# Swapping residues in a minibinder against cytochrome c

The target is a class IC cytochrome c from Alphaproteobacteria.

Target sequence: MYNFYKILIFVLLLFSNASYADDSAKGKLVAEGICSICHGINGIASSAGNSALVPNLIAQNKLYLIEKLNSYKNGKIEHHQMSLIAQMLSDDDIKNVAEWYSSIEIDIITEIEPLDY

Starting binder sequence: MIIKTEDYDFAISYAENEDGKKILLIVGFNKKSKDLPNYAAIKVIYDKNGEPEIKIGSNDPELLEFLKKLALQ

Folding the sequences together gives this model.
């Protein structure tokens, strides 16, 4: 009984984590299909050869991305390209692509002094 | 401009970007997709001499080929 309860809890945790991974995987498909040609697949717009006025999306707050996309979609804010893109996206697309870009981790790379012996 | 059809929706933009370059953007969505979003996009950036630079994104090869006919003919 003791080990059965721990196995049951472990199985429940796996189902929860699978749900989050599925959202990010679906979000990557949206990004590959539309977003990447301007923002980059990893949310680094310069990697897509764009101007400085195309924002990076890498590691951006998920709720911020959702709010911004919904604002374009409903006309609260207007942009000649993003308004059209956001109107193409379903509500699930918006949540999923926001999960993809927000889930990318970044780190700061500093110069590393050589450690000589 | 948004164009809706039975199987596909399209969004088309031809406008000047903030750095003065003309950009043609065509995005398509395959509404027959059952389990996954299926999109294709073509961006054509025209420099000051009118020379095109083409960027392509897609997870739907058939939709992408259709978009190429619309954008590049």
């Amino acid at each position: 009984m003791y080990n059965f309860y721990k196995i049951l809890i472990f199985v429940l945790l796996l189902f929860s984590n699978a749900s989050y991974a599925d959202d990010s995987a679906k979000g990557k498909l949206v990004a590959e299909g539309i977003c990447s040609i301007c923002h980059g697949i990893n949310g680094i717009a310069s990697s897509a050869g764009n101007s400085a006025l195309v924002p990076n999306l890498i590691a951006q707050n998920k709720l911020y991305l959702i709010e911004k996309l919904n604002s374009y979609k409903n006309g609260k804010i207007e942009h000649h390209q993003m308004s059209l893109i956001a109107q193409m996206l379903s509500d699930d697309d918006i949540k999923n692509v926001a999960e993809w870009y927000s889930s990318i981790e970044i780190d700061i790379i500093t110069e590393i002094e050589p450690l000589d012996y | 401009m948004i164009i809706k059809t039975e199987d596909y929706d399209f969004a088309i933009s031809y406008a000047e970007n903030e750095d003065g370059k003309k950009i043609l953007l065509i995005v398509g969505f395959n509404k027959k997709s059952k389990d996954l979003p299926n999109y294709a996009a073509i961006k054509v950036i025209y420099d000051k001499n009118g020379e095109p630079e083409i960027k392509i994104g897609s997870n739907d090869p058939e939709l992408l080929e259709f978009l190429k006919k619309l954008a590049l003919q």

All structures and binding effects described here are computed predictions, not experimental measurements.

1. What happens when the starting binder, our first reference, takes the loop swaps Leu36Ala and Pro37Asn along with Gly57Ser in strand 5? Prediction: the modelled interaction gets much weaker, and the swaps are dropped. In the reference, binder Leu36 and Pro37 rest against Leu29 and Val30 on a target helix. The candidate has no reliable placement, so lost nonpolar contact and crowding at position 57 are only possible explanations.

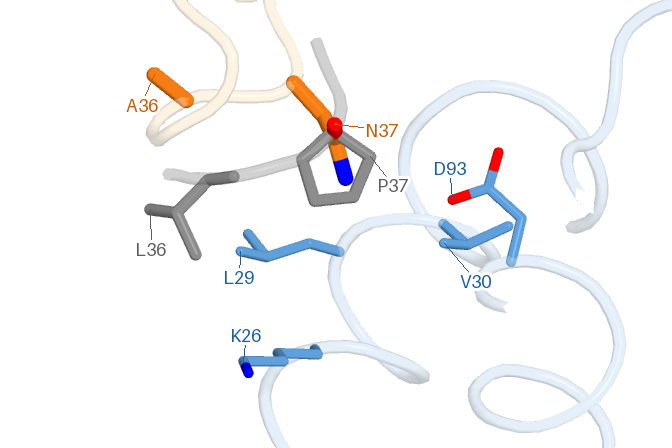
Pro37Asn and Leu36Ala near target Lys26, Leu29, Val30 and Asp93, with old side chains in gray, new ones in orange and target residues in blue. Dashes in these pictures mark polar contacts in a single prediction; some don't hold up in repeat predictions, and the text doesn't count them.

2. How does the binder fare with Ala15Leu and Glu16Leu in strand 2, plus Lys55Glu in strand 5? Prediction: it is far less likely to bind, by the model, so the reference stands. Binder Ala15 originally sits against target His80, which Glu16 grazes. Two leucines may be too bulky and greasy beside that polar ring, but the model cannot place this candidate confidently, and the charge reversal is not tested separately.

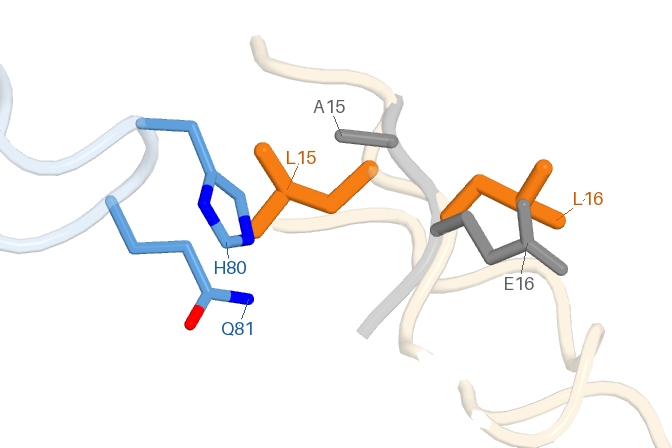
Ala15Leu and Glu16Leu, overlaid on the reference pose, beside target His80 and Gln81.

3. What about Pro37His in the loop, with Tyr39Met and Lys43Tyr in strand 4? Prediction: affinity is about unchanged in the model, and the reference stays. Binder Met39 still covers target Val30, Gly33 and Ile34 but loses tyrosine's hydrogen bonds. Tyr43 likewise keeps lysine's packing without its hydrogen bonds, and His37 gives up target Val30. New hydrogen bonds from binder Glu16 to target His80 and binder Lys55 to target Ala48 may compensate.

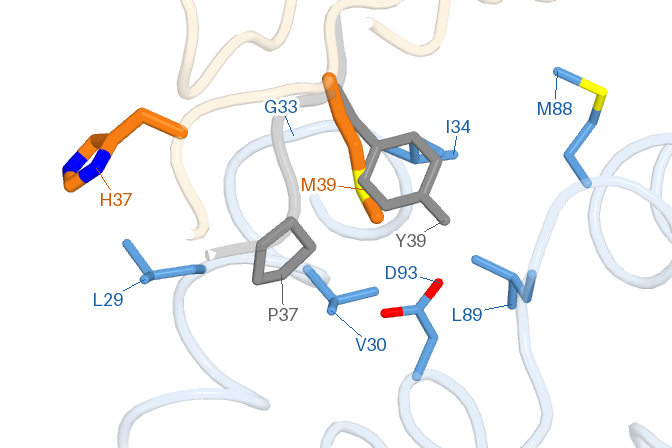
Tyr39Met and Pro37His among target residues including Val30, Ile34, Met88 and Asp93.

4. Does reversing a charge in strand 3 with Lys21Glu matter? Prediction: the modelled interaction is about as strong as before, and the swap is not kept. Neither side chain makes lasting contact with the target. Elsewhere, binder Glu18 gains hydrogen bonds to target Ser51 and Ala52, while some packing on target Ile85 and Cys38 disappears, perhaps an even trade.

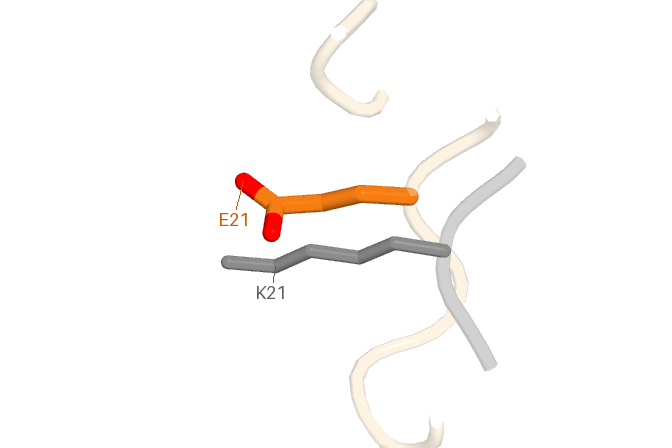
Lys21Glu on the binder, with no target residue near enough to draw.

5. What do Ile2Tyr in strand 1 and Gly28His in strand 3 do together? Prediction: computed affinity decreases sharply, and both are discarded. Binder Ile2 lies against target Leu84 and Gln87, while Gly28 only brushes target Met88. Each swap introduces a bulky ring, which could disturb the interface or the binder's own sheet. With no dependable structure of the new complex, the cause stays open.

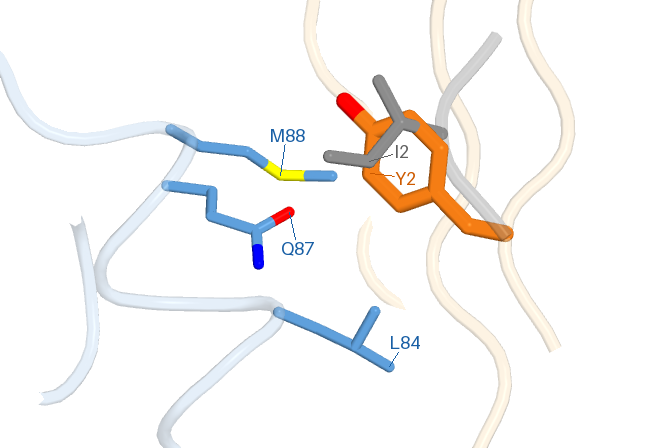
Ile2Tyr beside target Leu84, Gln87 and Met88.

6. How does Val27Ile in strand 3 combine with Pro37Asn and Gly57Ser? Prediction: by the model, this candidate is much less likely to bind, and it is set aside. Binder Val27 contacts target Ile34 in the reference, but the candidate finds no convincing bound arrangement. Isoleucine adds just one carbon, so suspicion falls more naturally on the two swaps shared with candidate 1.

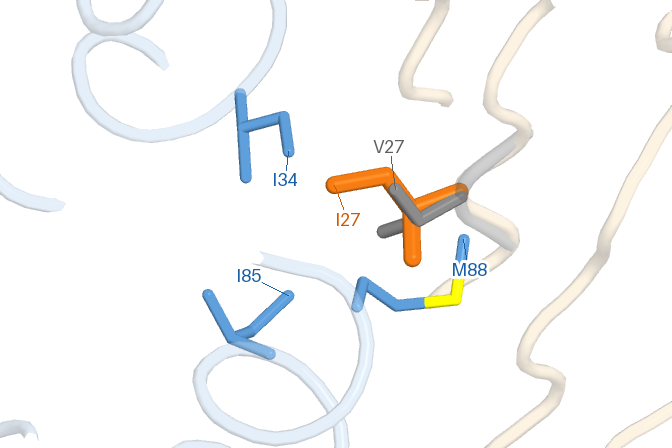
Val27Ile, superimposed on the reference pose, with target Ile34, Ile85 and Met88.

7. What follows from the loop swaps Asp19Gln and Pro37Ser together with Gly57Ile? Prediction: a far weaker modelled interaction, leaving the reference in place. Binder Gly57 lies close to target Glu32, Gly33 and Ile37, where having no side chain may let the strand approach the helix. This is another Gly57 replacement that cannot be placed reliably, although each also changes Pro37, so their effects remain entangled.

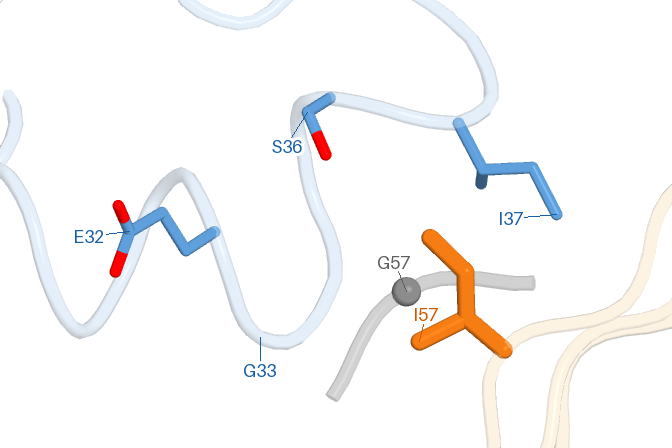
Gly57Ile next to target Glu32, Gly33, Ser36 and Ile37.

8. Where do Ala11Glu in strand 2 and Tyr39Phe in strand 4 lead? Prediction: computed affinity falls steeply, and neither is kept. The model offers no trustworthy complex. Phenylalanine lacks the hydroxyl of binder Tyr39, which hydrogen-bonds to target Asp93 and the Met88 backbone, yet candidate 3 tolerates losing those bonds. A plausible culprit is therefore Glu11, which puts a charge where alanine meets the target's nonpolar Met88.

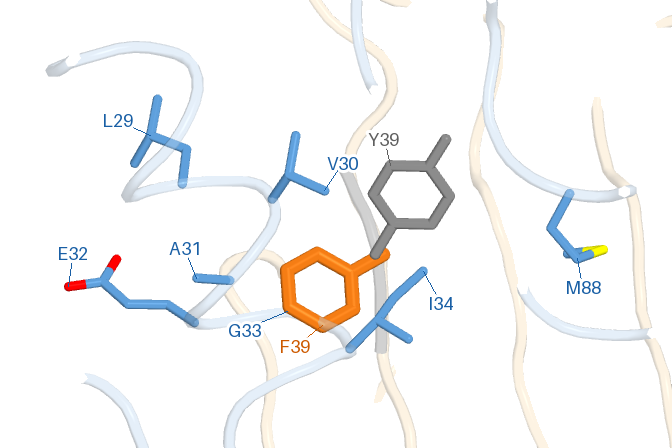
Tyr39Phe, laid over the reference pose, with target Leu29 through Ile34 and Met88.

9. What does Phe29Arg in strand 3 do on its own? Prediction: the modelled interaction gets stronger, and this candidate becomes the reference. Phenylalanine only skims target Met88, whereas arginine donates a hydrogen bond to its backbone. A long, flexible donor appears to suit this spot at the end of a helix, where carbonyl oxygens are often available. Binder Val27 also gains packing on Met88, while binder Leu36 loosens from target Leu29.

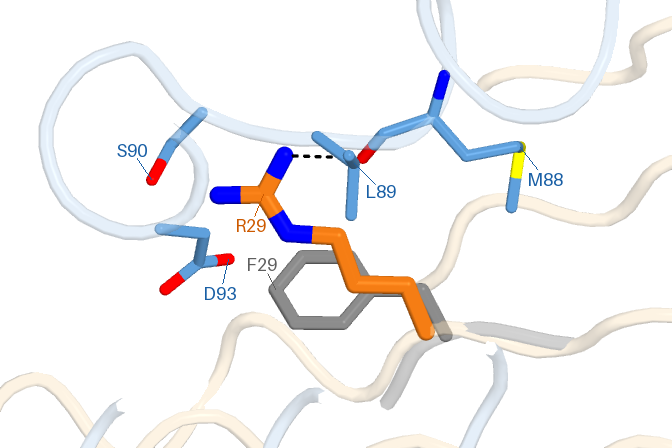
Phe29Arg with target Met88, Leu89, Ser90 and Asp93.

10. How does the new reference respond to Ala15Glu in strand 2? Prediction: it is about equally likely to bind, by the model, so the swap is not adopted. Glutamate leans on target His80 just as alanine does, without adding a hydrogen bond or salt bridge. The position seems to have room for a longer, charged side chain.

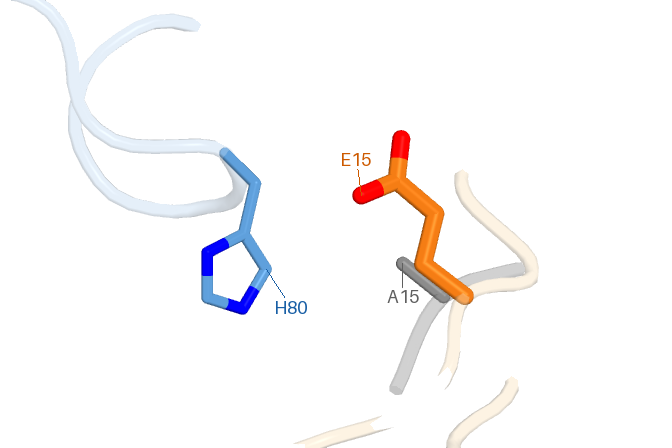
Ala15Glu beside target His80.

11. What comes of combining Val27Ile and Lys55Glu with Pro61Glu in the binder's helix? Prediction: computed affinity increases, and all three enter the reference. Binder Ile27 keeps valine's contacts with target Ile34 and Met88 and also reaches Ile85, while binder Ala41 gains contact with Ile34. Position 55 touches target Ile37 with either charge, and position 61 makes no persistent contact. Fuller hydrophobic packing is an appealing explanation, though no swap is isolated. Val27Ile and Lys55Glu, present in candidates 6 and 2, are evidently acceptable in different company.

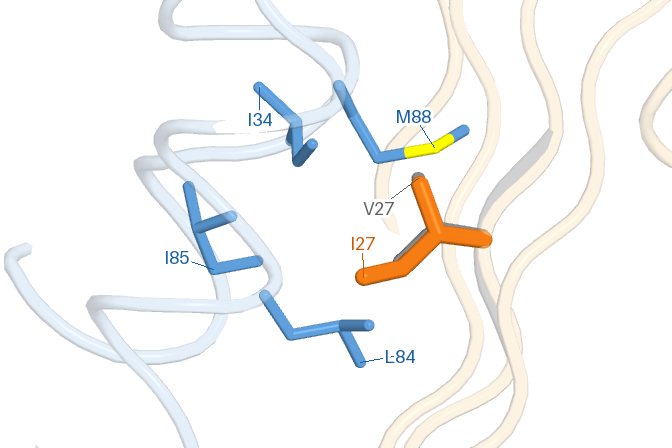
Val27Ile among target Ile34, Leu84, Ile85 and Met88.

12. What is the effect of Leu36Pro in the loop before strand 4? Prediction: the modelled interaction gets weaker, so leucine stays. Proline actually sits more closely against target Leu29, and binder Asp35 gains a salt bridge to target Lys26. However, binder Pro37 loses target Leu29 while gaining Asp93, and binder Ala41 loses target Ile34. Consecutive prolines may reshape the loop at the neighboring strand's expense.

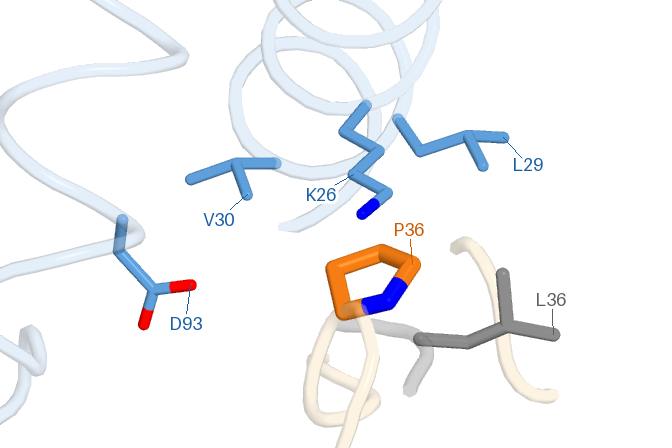
Leu36Pro near target Lys26, Leu29, Val30 and Asp93.

13. Does lengthening a loop side chain with Asp19Glu make a difference? Prediction: modelled affinity holds roughly steady, and the reference is retained. A glancing contact with target Ser51 becomes an equally light one with Ala52, and binder Ile45 picks up target Asn50. Keeping the same charge at the rim of the interface probably changes too little to matter.

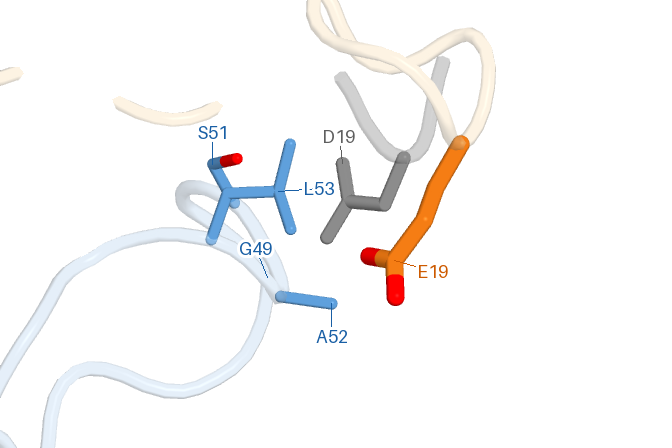
Asp19Glu alongside target Gly49, Ser51, Ala52 and Leu53.

14. How do Leu25Phe in strand 3 and Ala40Leu in strand 4 play out? Prediction: binding becomes far less likely, by the model, and the pair is rejected. In the reference, binder Leu25 and Ala40 make only faint contact with target Ile37 and Gly33, respectively. The enlarged candidate has no well-defined position on the target. Either side chain might crowd the interface or the binder's fold, since light contact need not mean spare room.

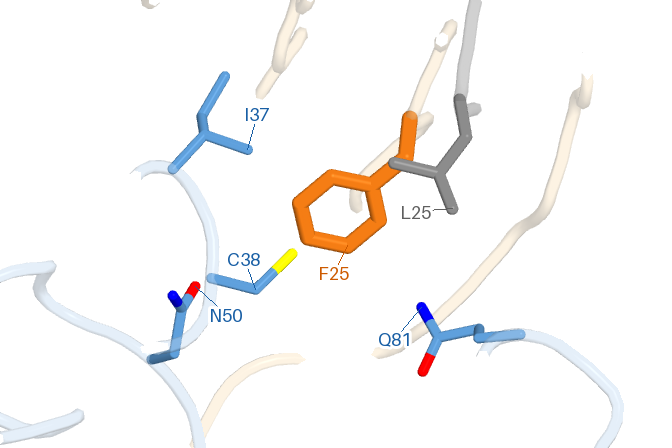
Leu25Phe with target Ile37, Cys38, Asn50 and Gln81.

15. What if strand 2 takes Ala11Ser and Ile12Val, and a loop takes Asp35Gln? Prediction: computed affinity decreases, and none carries forward. Binder Ala11 nestles against target Leu84 and Met88, which serine hardly touches. Val12 and Gln35 lose already marginal contacts. Other binder residues gain packing on Leu84 and Met88, but Tyr39 loses its hydrogen bond to the Met88 backbone. Together with candidate 8, this suggests that polarity at position 11 is unwelcome.

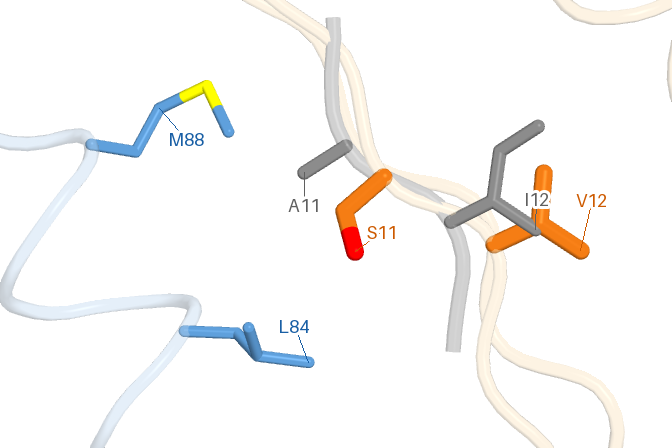
Ala11Ser and Ile12Val next to target Leu84 and Met88.

16. What results from Ser13Arg in strand 2 with the loop swaps Asp19Asn and Leu36Val? Prediction: the modelled interaction weakens, and the reference is unchanged. Where serine makes only light contact, binder Arg13 hydrogen-bonds to the target's His80 backbone and presses against Leu84. Binder Val36 settles against target Leu29, and Asn19 stays peripheral. These apparent gains do not explain the decline.

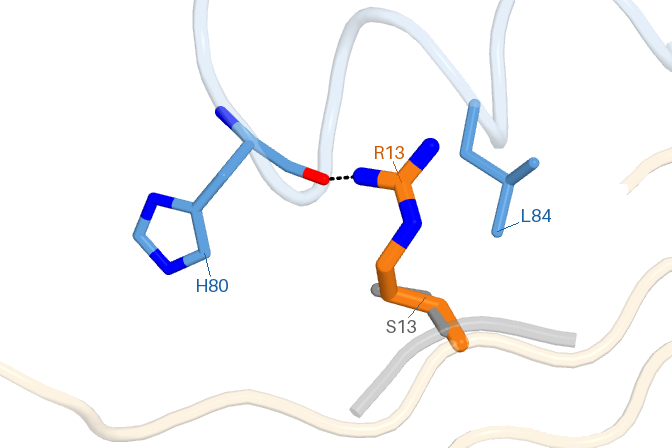
Ser13Arg near target His80 and Leu84.

17. How does Ala15Glu behave when paired with Asn38Lys in strand 4? Prediction: the candidate is more likely to bind, by the model, and becomes the reference. Binder Glu15 keeps the contact with target His80, while neither residue at position 38 steadily touches the target, so the contacts leave the gain unexplained. Candidate 10 hints that Lys38 or the pairing matters, but that comparison uses an earlier reference.

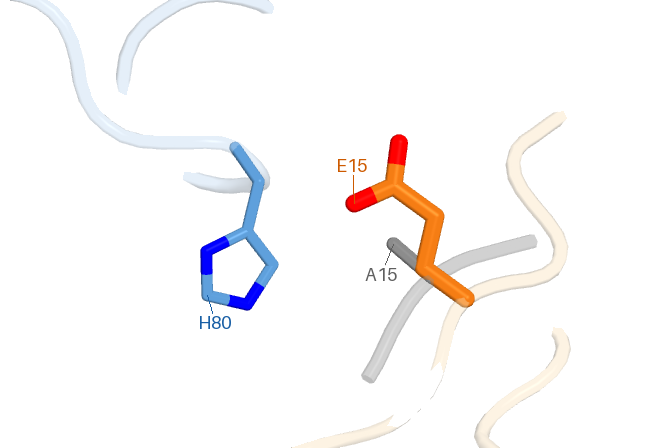
Ala15Glu shown with target His80.

Candidate 17 is the best design overall, with predicted affinity far above that of the starting binder and a confidently modelled interface. It carries Ala15Glu, Val27Ile, Phe29Arg, Asn38Lys, Lys55Glu and Pro61Glu.

Final binder sequence: MIIKTEDYDFAISYEENEDGKKILLIIGRNKKSKDLPKYAAIKVIYDKNGEPEIEIGSNDEELLEFLKKLALQ

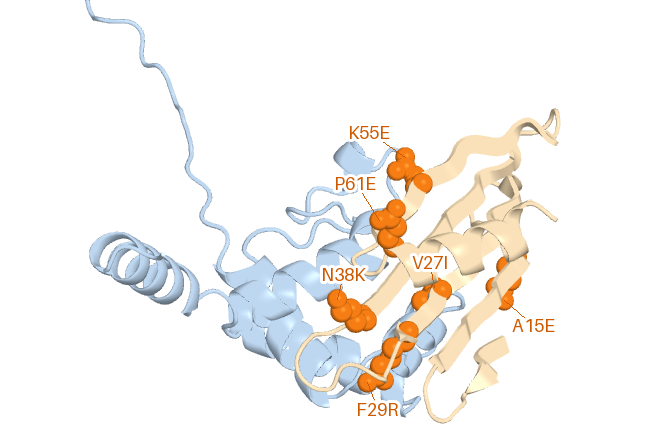
The final complex, with the target in pale blue, the binder in pale orange and side chains that differ from the start as orange spheres.

What does this target want from a binder? The predictions favor a sheet that lays nonpolar side chains across the target's helices. That means an aliphatic residue like Ile2 against target Leu84 and Gln87, a small Ala11 against Leu84 and Met88, and Ile27 spanning Ile34, Ile85 and Met88. Binder position 39 suits a large side chain covering target Val30, Gly33 and Ile34, with tyrosine adding hydrogen bonds.

Around that patch, the model favors hydrogen bonds to the target's backbone. Binder Arg29, reaching target Met88, is the only improvement traced to a single swap. Binder Ala41 and Ser58 pair backbone to backbone with target Gly33 and Glu32, while binder Lys43 and Asn59 bond to the backbones of target Ile37 and Leu29. Binder position 15 accepts alanine or glutamate against target His80.

The predictions argue against proline at binder position 36. More tentatively, because these swaps come in groups, they disfavor polar residues at 11, replacing Gly57 together with Pro37, leucines at both 15 and 16, and added bulk at 2 and 28 or at 25 and 40.